The target is HigA family addiction module antidote protein: MLQHAAHPGEVLKDELEELGITPTELARQIDVPANRMSQIIQGKRSITGDTALRLGHWFKTDPQFWMNLQAQFDLVAAQETAGETIQALPTRPTEQGASTQPR

The starting antibody Fv, numbered sequentially along its heavy (H:) and light (L:) chains, is: VH: EVQLVQSGAEVKKPGASVKVSCKASGYPFTLYLMHWVRQAPGQGLEWIGYINIGSGSTTYRRKFQGRVTMTADTSTSTVYMELSSLRSEDTAVYYCARPLTLYPNSAIKYWGQGTLVTVSS VL: DVQVTQSPSSLSASVGDRVTITCRSSQSVRDSYGTDLLSWYLHKPGKAPQLLIYEGSTLASGVPDRFSGSGSGTDFTLTISSLQPEDFATYYCQQTVNNVWTFGQGTKVEIK

The two are predicted to dock like this:
């Protein structure tokens, strides 16, 4: 189910380019430090609930969109770095030989 | 860069169906709506509807409800529009088109090259 | 359903002329955020439409500044301040109200 996902910062960068606004100007308008905005755009910083609310307000979109995008990215990234190791871990035991048919 | 590449021209008889494809590239395919718009010869642009790729939900202009079906294949980044019960007035160039932004009700900015569908006996 | 009517349906002009096209919607195109959901497109035969103006007056990226949009609510105007040879085309306004995209019938601009 997990596939490649764009970092939320890449999506944000693309949207700003379409609208003709710089990340620095967006940062000013939503009242976040320009360095924080730069780090998000570069993929070095996650979008938090606070940032998602500010972006949602500015973009006139549901802030949940940004949180979902971040969650999907985090899962895909974790799968890529540790997926094989995790797959080799045990799962909870399944009852051996247990019958599911009532008699 | 955003590109929308459509399937080739089609000639159909009245009563048949046509399925036009639109392959998208250069952007996160599932995050944007895909619109379909047509232009009959000598006529203006006419909006048909859209599909939300991420959810699979569709919205069709009432005039086309019951005759149009839009689908997407995320593994190939391709959207399809199928129009059934074709009539001569369905002869048109059909465009797929992506909105400018993720914002609901966004203007349409990126267009495919168009697909001519000709319906003739 | 919202109806959108353009005026005029066609016009002829010379290079350098100021051209004005109007668009009237049967209902306000203003959304709950105060944004006018009205766009303008240029369409030439054999090419895909090109977005010129969105949200009533915002110039799309890469579009020359001789194009401008004005108006609000129900009445909108596209202005070409100094017509160029590449501007002969059909122009469409388009609105979005209640999740329906409606194009005007078009205005053909012919160069004399």
């Amino acid at each position: 189910m997990l596939q490649h996902a764009a970092h939320p910062g890449e999506v944000l960068k693309d949207e700003l380019e379409e609208l003709g606004i710089t990340p620095t100007e967006l940062a000013r308008q939503i009242d976040v430090p320009a360095n924080r905005m730069s780090q998000i755009i570069q993929g070095k910083r996650s979008i938090t609930g606070d940032t998602a609310l500010r972006l949602g307000h500015w973009f006139k979109t549901d802030p949940q969109f940004w949180m979902n995008l971040q969650a999907q990215f985090d899962l895909v990234a974790a799968q890529e770095t540790a997926g094989e190791t995790i797959q080799a871990l045990p799962t909870r035991p399944t009852e051996q030989g247990a019958s599911t048919q009532p008699r | 860069e955003v590109q929308l590449v459509q399937s080739g021209a089609e000639v159909k008889k009245p009563g048949a169906s046509v399925k036009v494809s639109c392959k998208a590239s250069g952007y996160p395919f599932t995050l944007y709506l895909m619109h379909w718009v047509r232009q009959a010869p000598g006529q203006g642009l006419e909006w048909i509807g859209y599909i939300n790729i991420g959810s699979g939900s569709t919205t069709y202009r009432r005039k086309f409800q019951g005759r149009v079906t839009m689908t997407a294949d995320t593994s190939t980044s391709t959207v399809y529009m199928e129009l059934s019960s074709l009539r001569s007035e369905d002869t048109a160039v059909y465009y797929c088109a992506r909105p400018l932004t993720l914002y609901p009700n966004s203007a349409i900015k990126y267009w495919g090259q168009g697909t001519l569908v000709t319906v003739s006996s | 359903d919202v109806q959108v009517t353009q005026s005029p349906s066609s016009l002829s002009a010379s290079v350098g002329d100021r051209v004005t096209i109007t668009c009237r919607s049967s209902q306000s195109v203003r959304d709950s955020y105060g944004t006018d959901l009205l766009s303008w497109y240029l369409h030439k035969p054999g090419k895909a439409p090109q977005l010129l103006i969105y949200e009533g007056s915002t110039l799309a990226s890469g579009v020359p500044d001789r194009f401008s949009g004005s108006g609000s609510g129900t009445d909108f105007t596209l202005t070409i301040s100094s017509l160029q040879p590449e501007d002969f085309a059909t122009y469409y306004c388009q609105q979005t109200v209640n999740n329906v995209w409606t194009f005007g019938q078009g205005t053909k601009v012919e160069i004399k």

All structures and binding outcomes here come from computation rather than measurement.

With H:leucine 100 to valine, the binder's predicted affinity falls. In CDR-H3, H:Leu100 rests against Glu18 on a target helix. Valine is shorter and may not reach as well, but the variant has no reliable modelled pose to confirm this. The starting design remains the baseline.

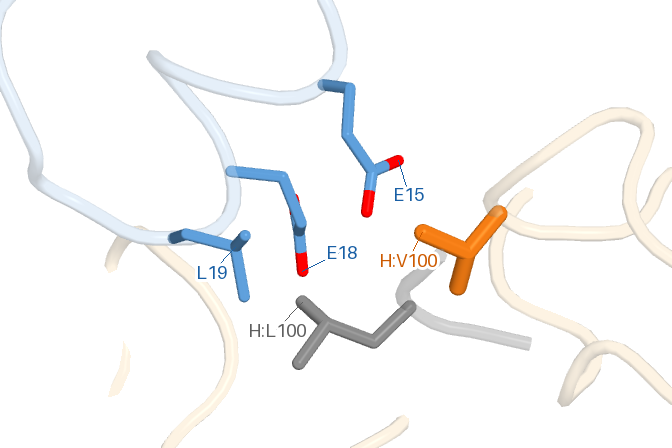
H:Leucine 100 to valine, with the old side chain gray, the new one orange, and target Glu15, Glu18 and Leu19 blue. Here and below, any dashes link polar atoms that lie close in one sampled model; some don't hold up in repeat predictions, and the text doesn't count them.

In the L:tyrosine 54 to threonine variant, the binder's predicted hold is weaker. This framework tyrosine only grazes target Glu18 and Leu19, and the variant cannot be placed with confidence, so the contacts explain little. Tyrosine stays.

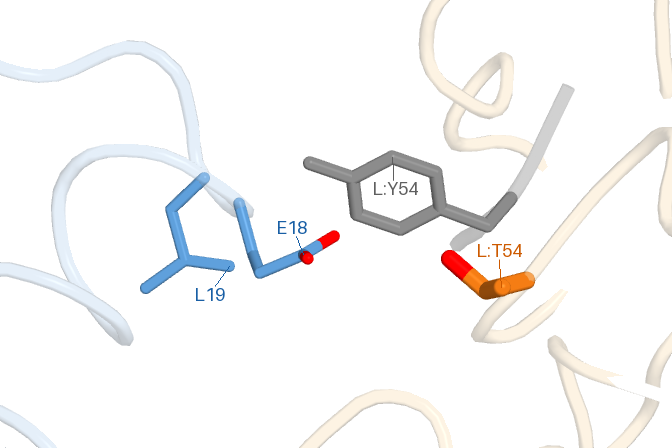
L:Tyrosine 54 to threonine, beside target Glu18 and Leu19.

The prediction is that H:proline 28 to tyrosine greatly strengthens binding. Proline in CDR-H1 only brushes target Val11. Tyrosine lies against target Ala6, Glu10 and Val11, and hydrogen bonds to Glu10 and the His7 backbone. Its ring and hydroxyl seem well matched to this partly nonpolar, partly polar patch where loop meets helix. This becomes the baseline.

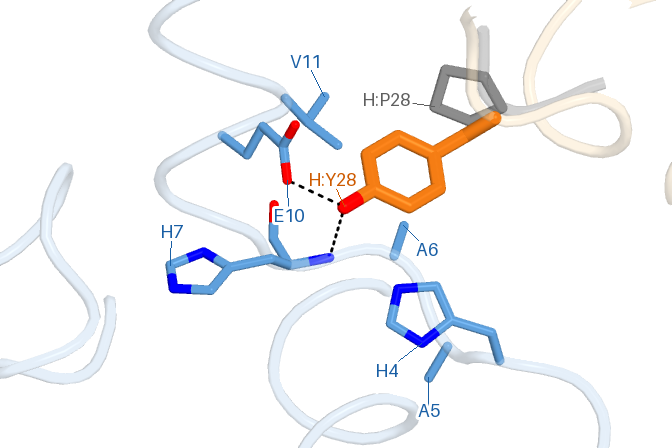
H:Proline 28 to tyrosine, near target Ala6, His7, Glu10 and Val11.

H:Leucine 102 to asparagine, against the baseline, is predicted to be far weaker. This CDR-H3 leucine nestles against target Glu15 and Phe65 while its backbone hydrogen bonds to Glu15. No dependable pose emerges for the variant, but a polar amide is probably a poor partner for the phenyl ring. Leucine is kept.

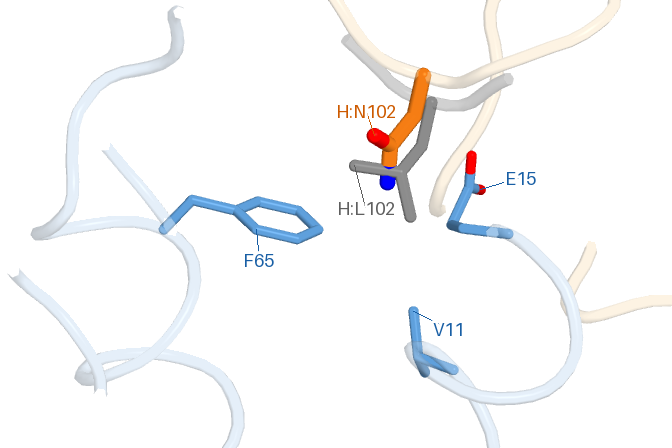
H:Leucine 102 to asparagine, with target Val11, Glu15 and Phe65.

The L:threonine 35 to aspartate mutation enhances predicted affinity. In CDR-L1, a hydrogen bond to target Lys60 gives way to packing and a salt bridge, suggesting that negative charge suits this loop lysine. L:Asp31 also gains a salt bridge to Lys60, H:Tyr103 settles against it, and H:Leu31 reaches target Phe65. The aspartate joins the baseline.

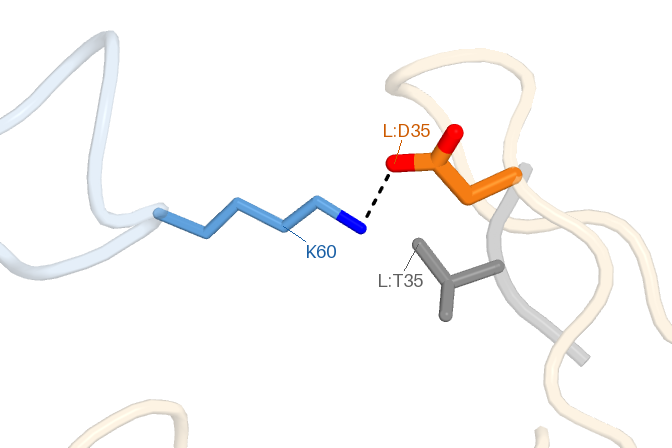
L:Threonine 35 to aspartate, beside target Lys60.

With L:threonine 96 to serine, computed affinity stays about where it was. Neither residue makes lasting contact with the target from CDR-L3, so the lost methyl group apparently matters little. The baseline is unchanged.

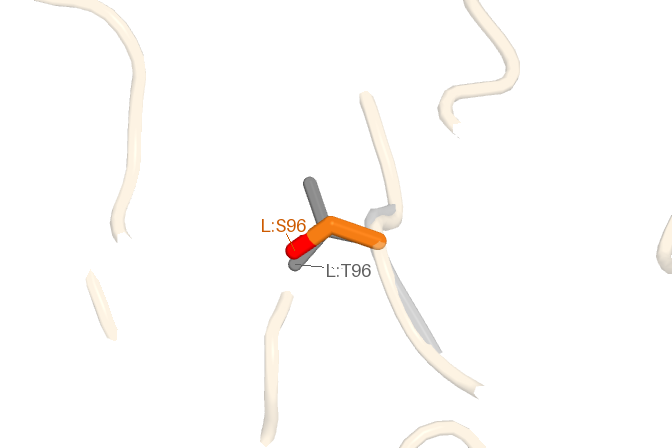
L:Threonine 96 to serine, with no target residue close enough to draw.

In the H:serine 106 to alanine variant, the modelled hold is essentially unchanged. Although it belongs to CDR-H3, this position has no persistent target contact with or without its hydroxyl. Serine stays.

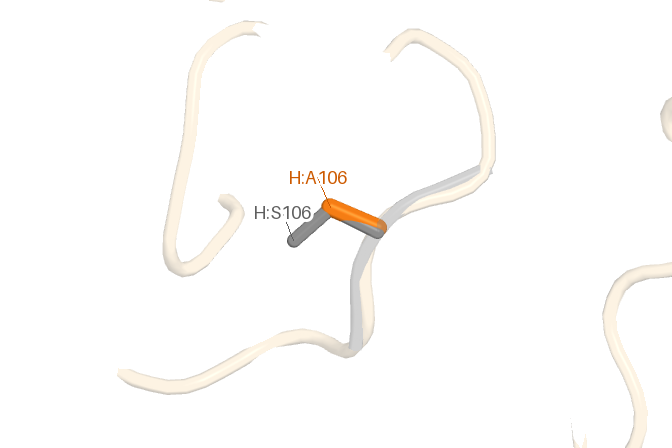
H:Serine 106 to alanine, with the target too distant to show.

Together, H:tyrosine 28 to glutamate, L:aspartate 31 to threonine and L:tyrosine 54 to arginine are expected to weaken binding greatly. H:Glu28 still touches target Ala6 but loses Val11 and the hydrogen bonds to His7 and Glu10, whose charge may repel it. L:Thr31 gives up the salt bridge to target Lys60, and L:Arg54 only skims target Leu19, which tyrosine leans on in the current baseline. L:Glu55 and H:Tyr103 also lose their grip on Lys60, the latter now meeting target Thr61, and H:Leu31 leaves target Phe65. No single mutation can be blamed, and none is kept.

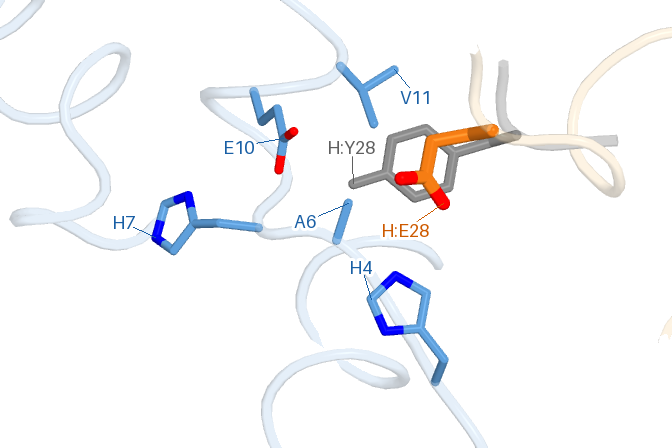
H:Tyrosine 28 to glutamate, near target Ala6, His7, Glu10 and Val11.

Compared with the baseline, H:leucine 31 to tryptophan gives far weaker predicted binding. Both residues contact target Val11, Phe65 and Leu69 from CDR-H1, but H:Tyr28 loses its hydrogen bond to the target's His7 backbone. The bulky indole may push the loop out of position, so a hydrophobic patch need not welcome a larger side chain. Leucine remains.

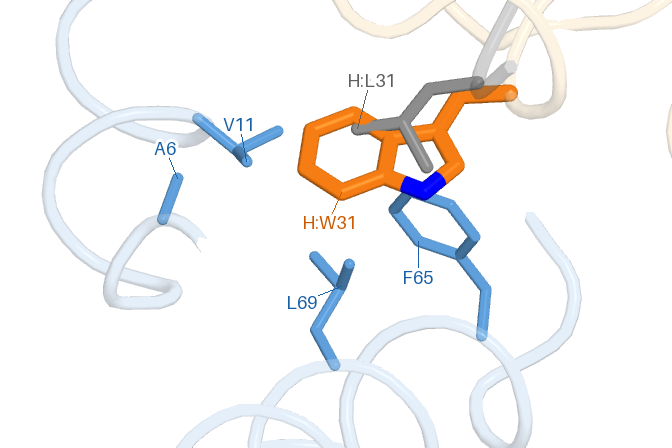
H:Leucine 31 to tryptophan, with target Ala6, Val11, Phe65 and Leu69.

The H:leucine 100 to histidine mutation sharply reduces predicted affinity. Histidine trades packing against target Glu18 for a hydrogen bond to it. The pose shifts, and packing is lost between H:Leu31 and target Phe65 and between H:Tyr32 and target Glu15. Taken with the valine result, this suggests that leucine's particular shape helps seat the binder. It is retained.

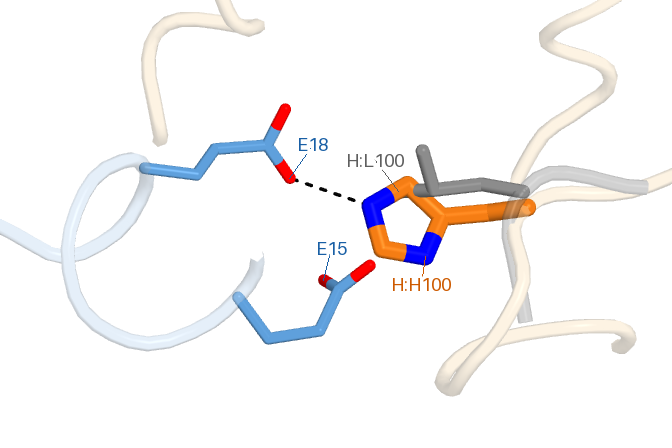
H:Leucine 100 to histidine near target Glu15 and Glu18, with the old binder overlaid on the new pose.

With L:glutamate 55 to tyrosine, modelled affinity falls. The CDR-L2 glutamate forms a salt bridge with target Lys60, whereas the neutral tyrosine hardly reaches it. Lost charge pairing is the likely cost, and glutamate stays.

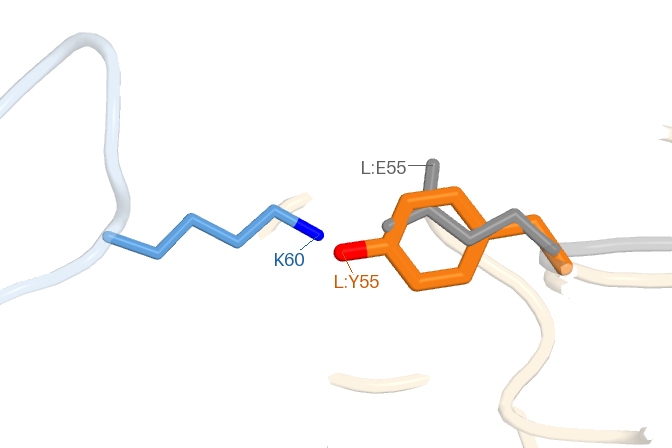
L:Glutamate 55 to tyrosine, beside target Lys60.

In the variant combining H:asparagine 105 to leucine, L:threonine 58 to asparagine and L:valine 100 to proline, the predicted hold is stronger. These positions lie in CDR-H3, CDR-L2 and CDR-L3 respectively, and none touches the target consistently before or after. The contacts do not explain the gain, and no mutation can be credited alone. All three enter the baseline.

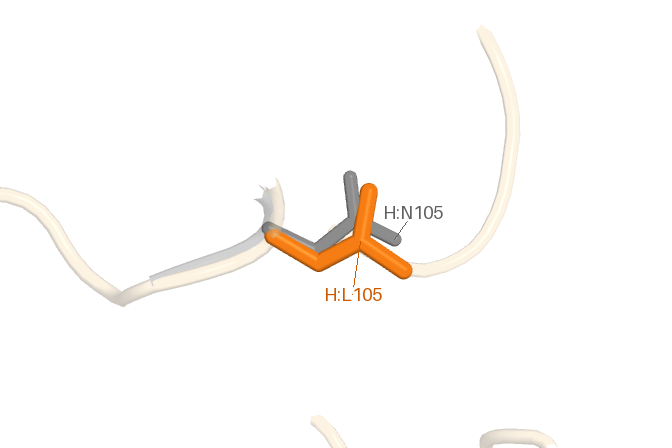
H:Asparagine 105 to leucine, with no target residue within drawing range.

The prediction is that H:isoleucine 53 to proline leaves binding about the same. Proline restricts the backbone, but this CDR-H2 position has no stable target contact in either form and seems to tolerate it. The baseline keeps isoleucine.

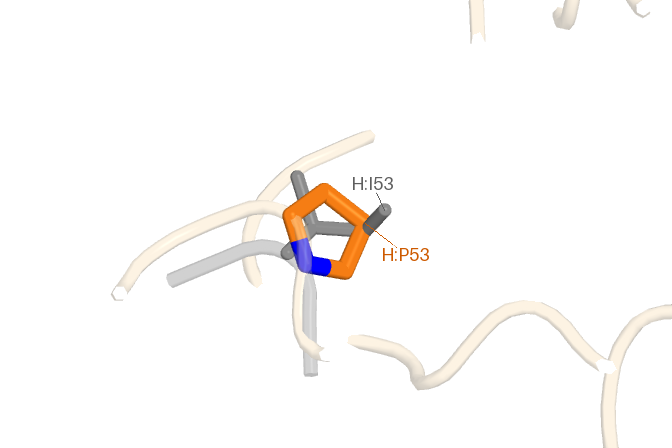
H:Isoleucine 53 to proline, with no target residue near enough to show.

Against the baseline, the combination of H:tyrosine 28 to leucine, H:threonine 101 to asparagine and H:leucine 102 to asparagine is computed to be far weaker. In the baseline, H:Tyr28 hydrogen bonds to target His7 and Glu10, H:Thr101 lies against target Leu19, and H:Leu102 now contacts target Trp66 as well as Glu15 and Phe65. The variant yields no trustworthy pose. H:Asn102 is already very damaging alone, so the effects of the other mutations remain unknown. None is carried forward.

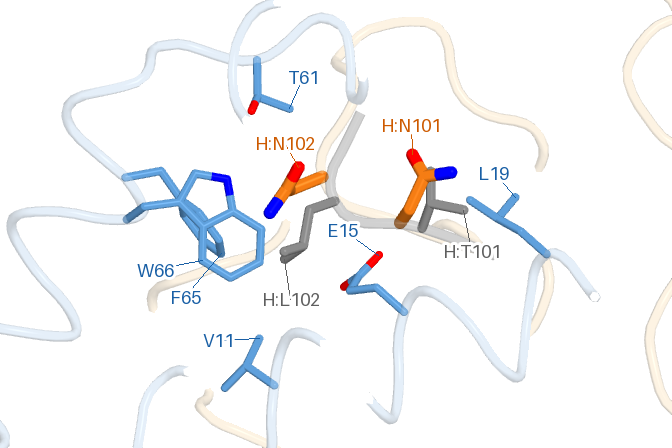
H:Leucine 102 and H:threonine 101, each to asparagine, near target Glu15, Leu19, Phe65 and Trp66.

The H:leucine 102 to glycine mutation greatly reduces expected affinity. The backbone hydrogen bond to target Glu15 survives, but packing against Glu15, Phe65 and Trp66 disappears. H:Thr101 picks up contact with Glu15, while H:Tyr28 loses its bond to target His7. Together with the asparagine result, this points to the hydrophobic side chain as the important feature. Leucine stays.

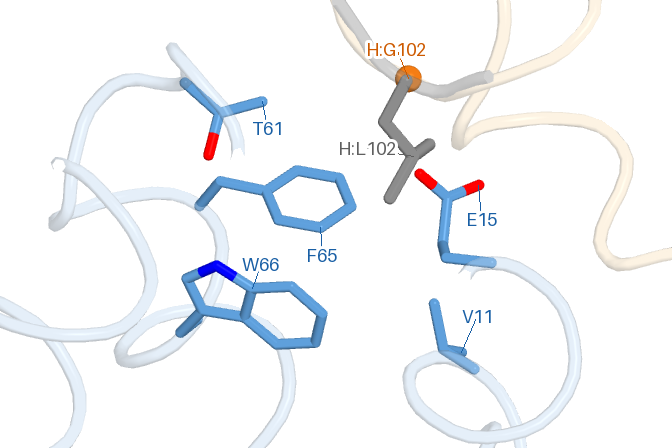
H:Leucine 102 to glycine, near target Glu15, Phe65 and Trp66.

With H:isoleucine 108 to leucine, predicted affinity stays roughly level. Neither CDR-H3 residue steadily engages the target. Neighbouring H:Lys109 loses its salt bridge to target Glu18, which suggests that this pairing contributes little. The mutation is not adopted.

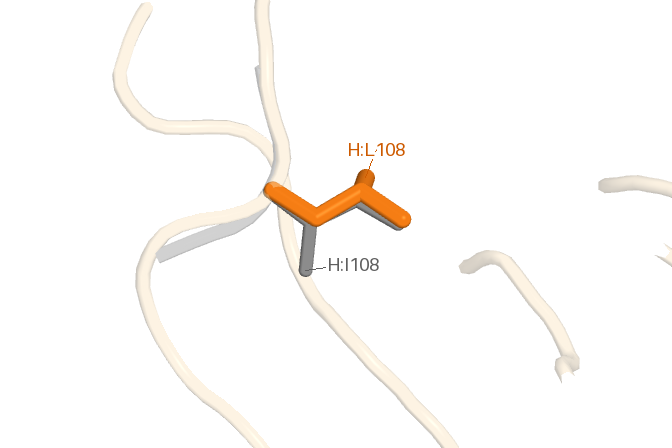
H:Isoleucine 108 to leucine, with the target too far away to draw.

The best design overall carries H:Tyr28, H:Leu105, L:Asp35, L:Asn58 and L:Pro100. Its interface is confidently modelled, and it is predicted to bind far better than the starting design.

Its sequence is: VH: EVQLVQSGAEVKKPGASVKVSCKASGYYFTLYLMHWVRQAPGQGLEWIGYINIGSGSTTYRRKFQGRVTMTADTSTSTVYMELSSLRSEDTAVYYCARPLTLYPLSAIKYWGQGTLVTVSS VL: DVQVTQSPSSLSASVGDRVTITCRSSQSVRDSYGDDLLSWYLHKPGKAPQLLIYEGSNLASGVPDRFSGSGSGTDFTLTISSLQPEDFATYYCQQTVNNPWTFGQGTKVEIK

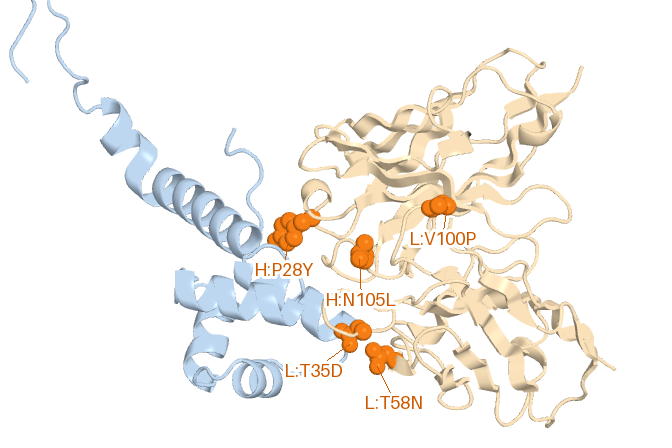
The whole final complex, with the target pale blue, the binder pale orange and side chains that differ from the start as orange spheres.

Against this target, the predictions favor closely fitted heavy-chain packing alongside an acidic light-chain surface. They favor tyrosine at H:28, covering target Ala6 and Val11 while hydrogen bonding to Glu10 and the His7 backbone. They prefer leucine at H:31 against target Val11, Phe65 and Leu69, at H:100 against target Glu18, and at H:102 against target Glu15, Phe65 and Trp66. H:Tyr32 and H:Tyr110 hydrogen bond to target Glu15 and Glu18 respectively, though no variant tests them. On the light chain, the predictions favor L:Asp35, L:Glu55 and probably L:Asp31 around target Lys60, with L:Tyr54 beside target Leu19. They argue against shrinking H:Leu100 or H:Leu102 or making them polar, putting a bulky ring at H:31, and removing negative charge near target Lys60.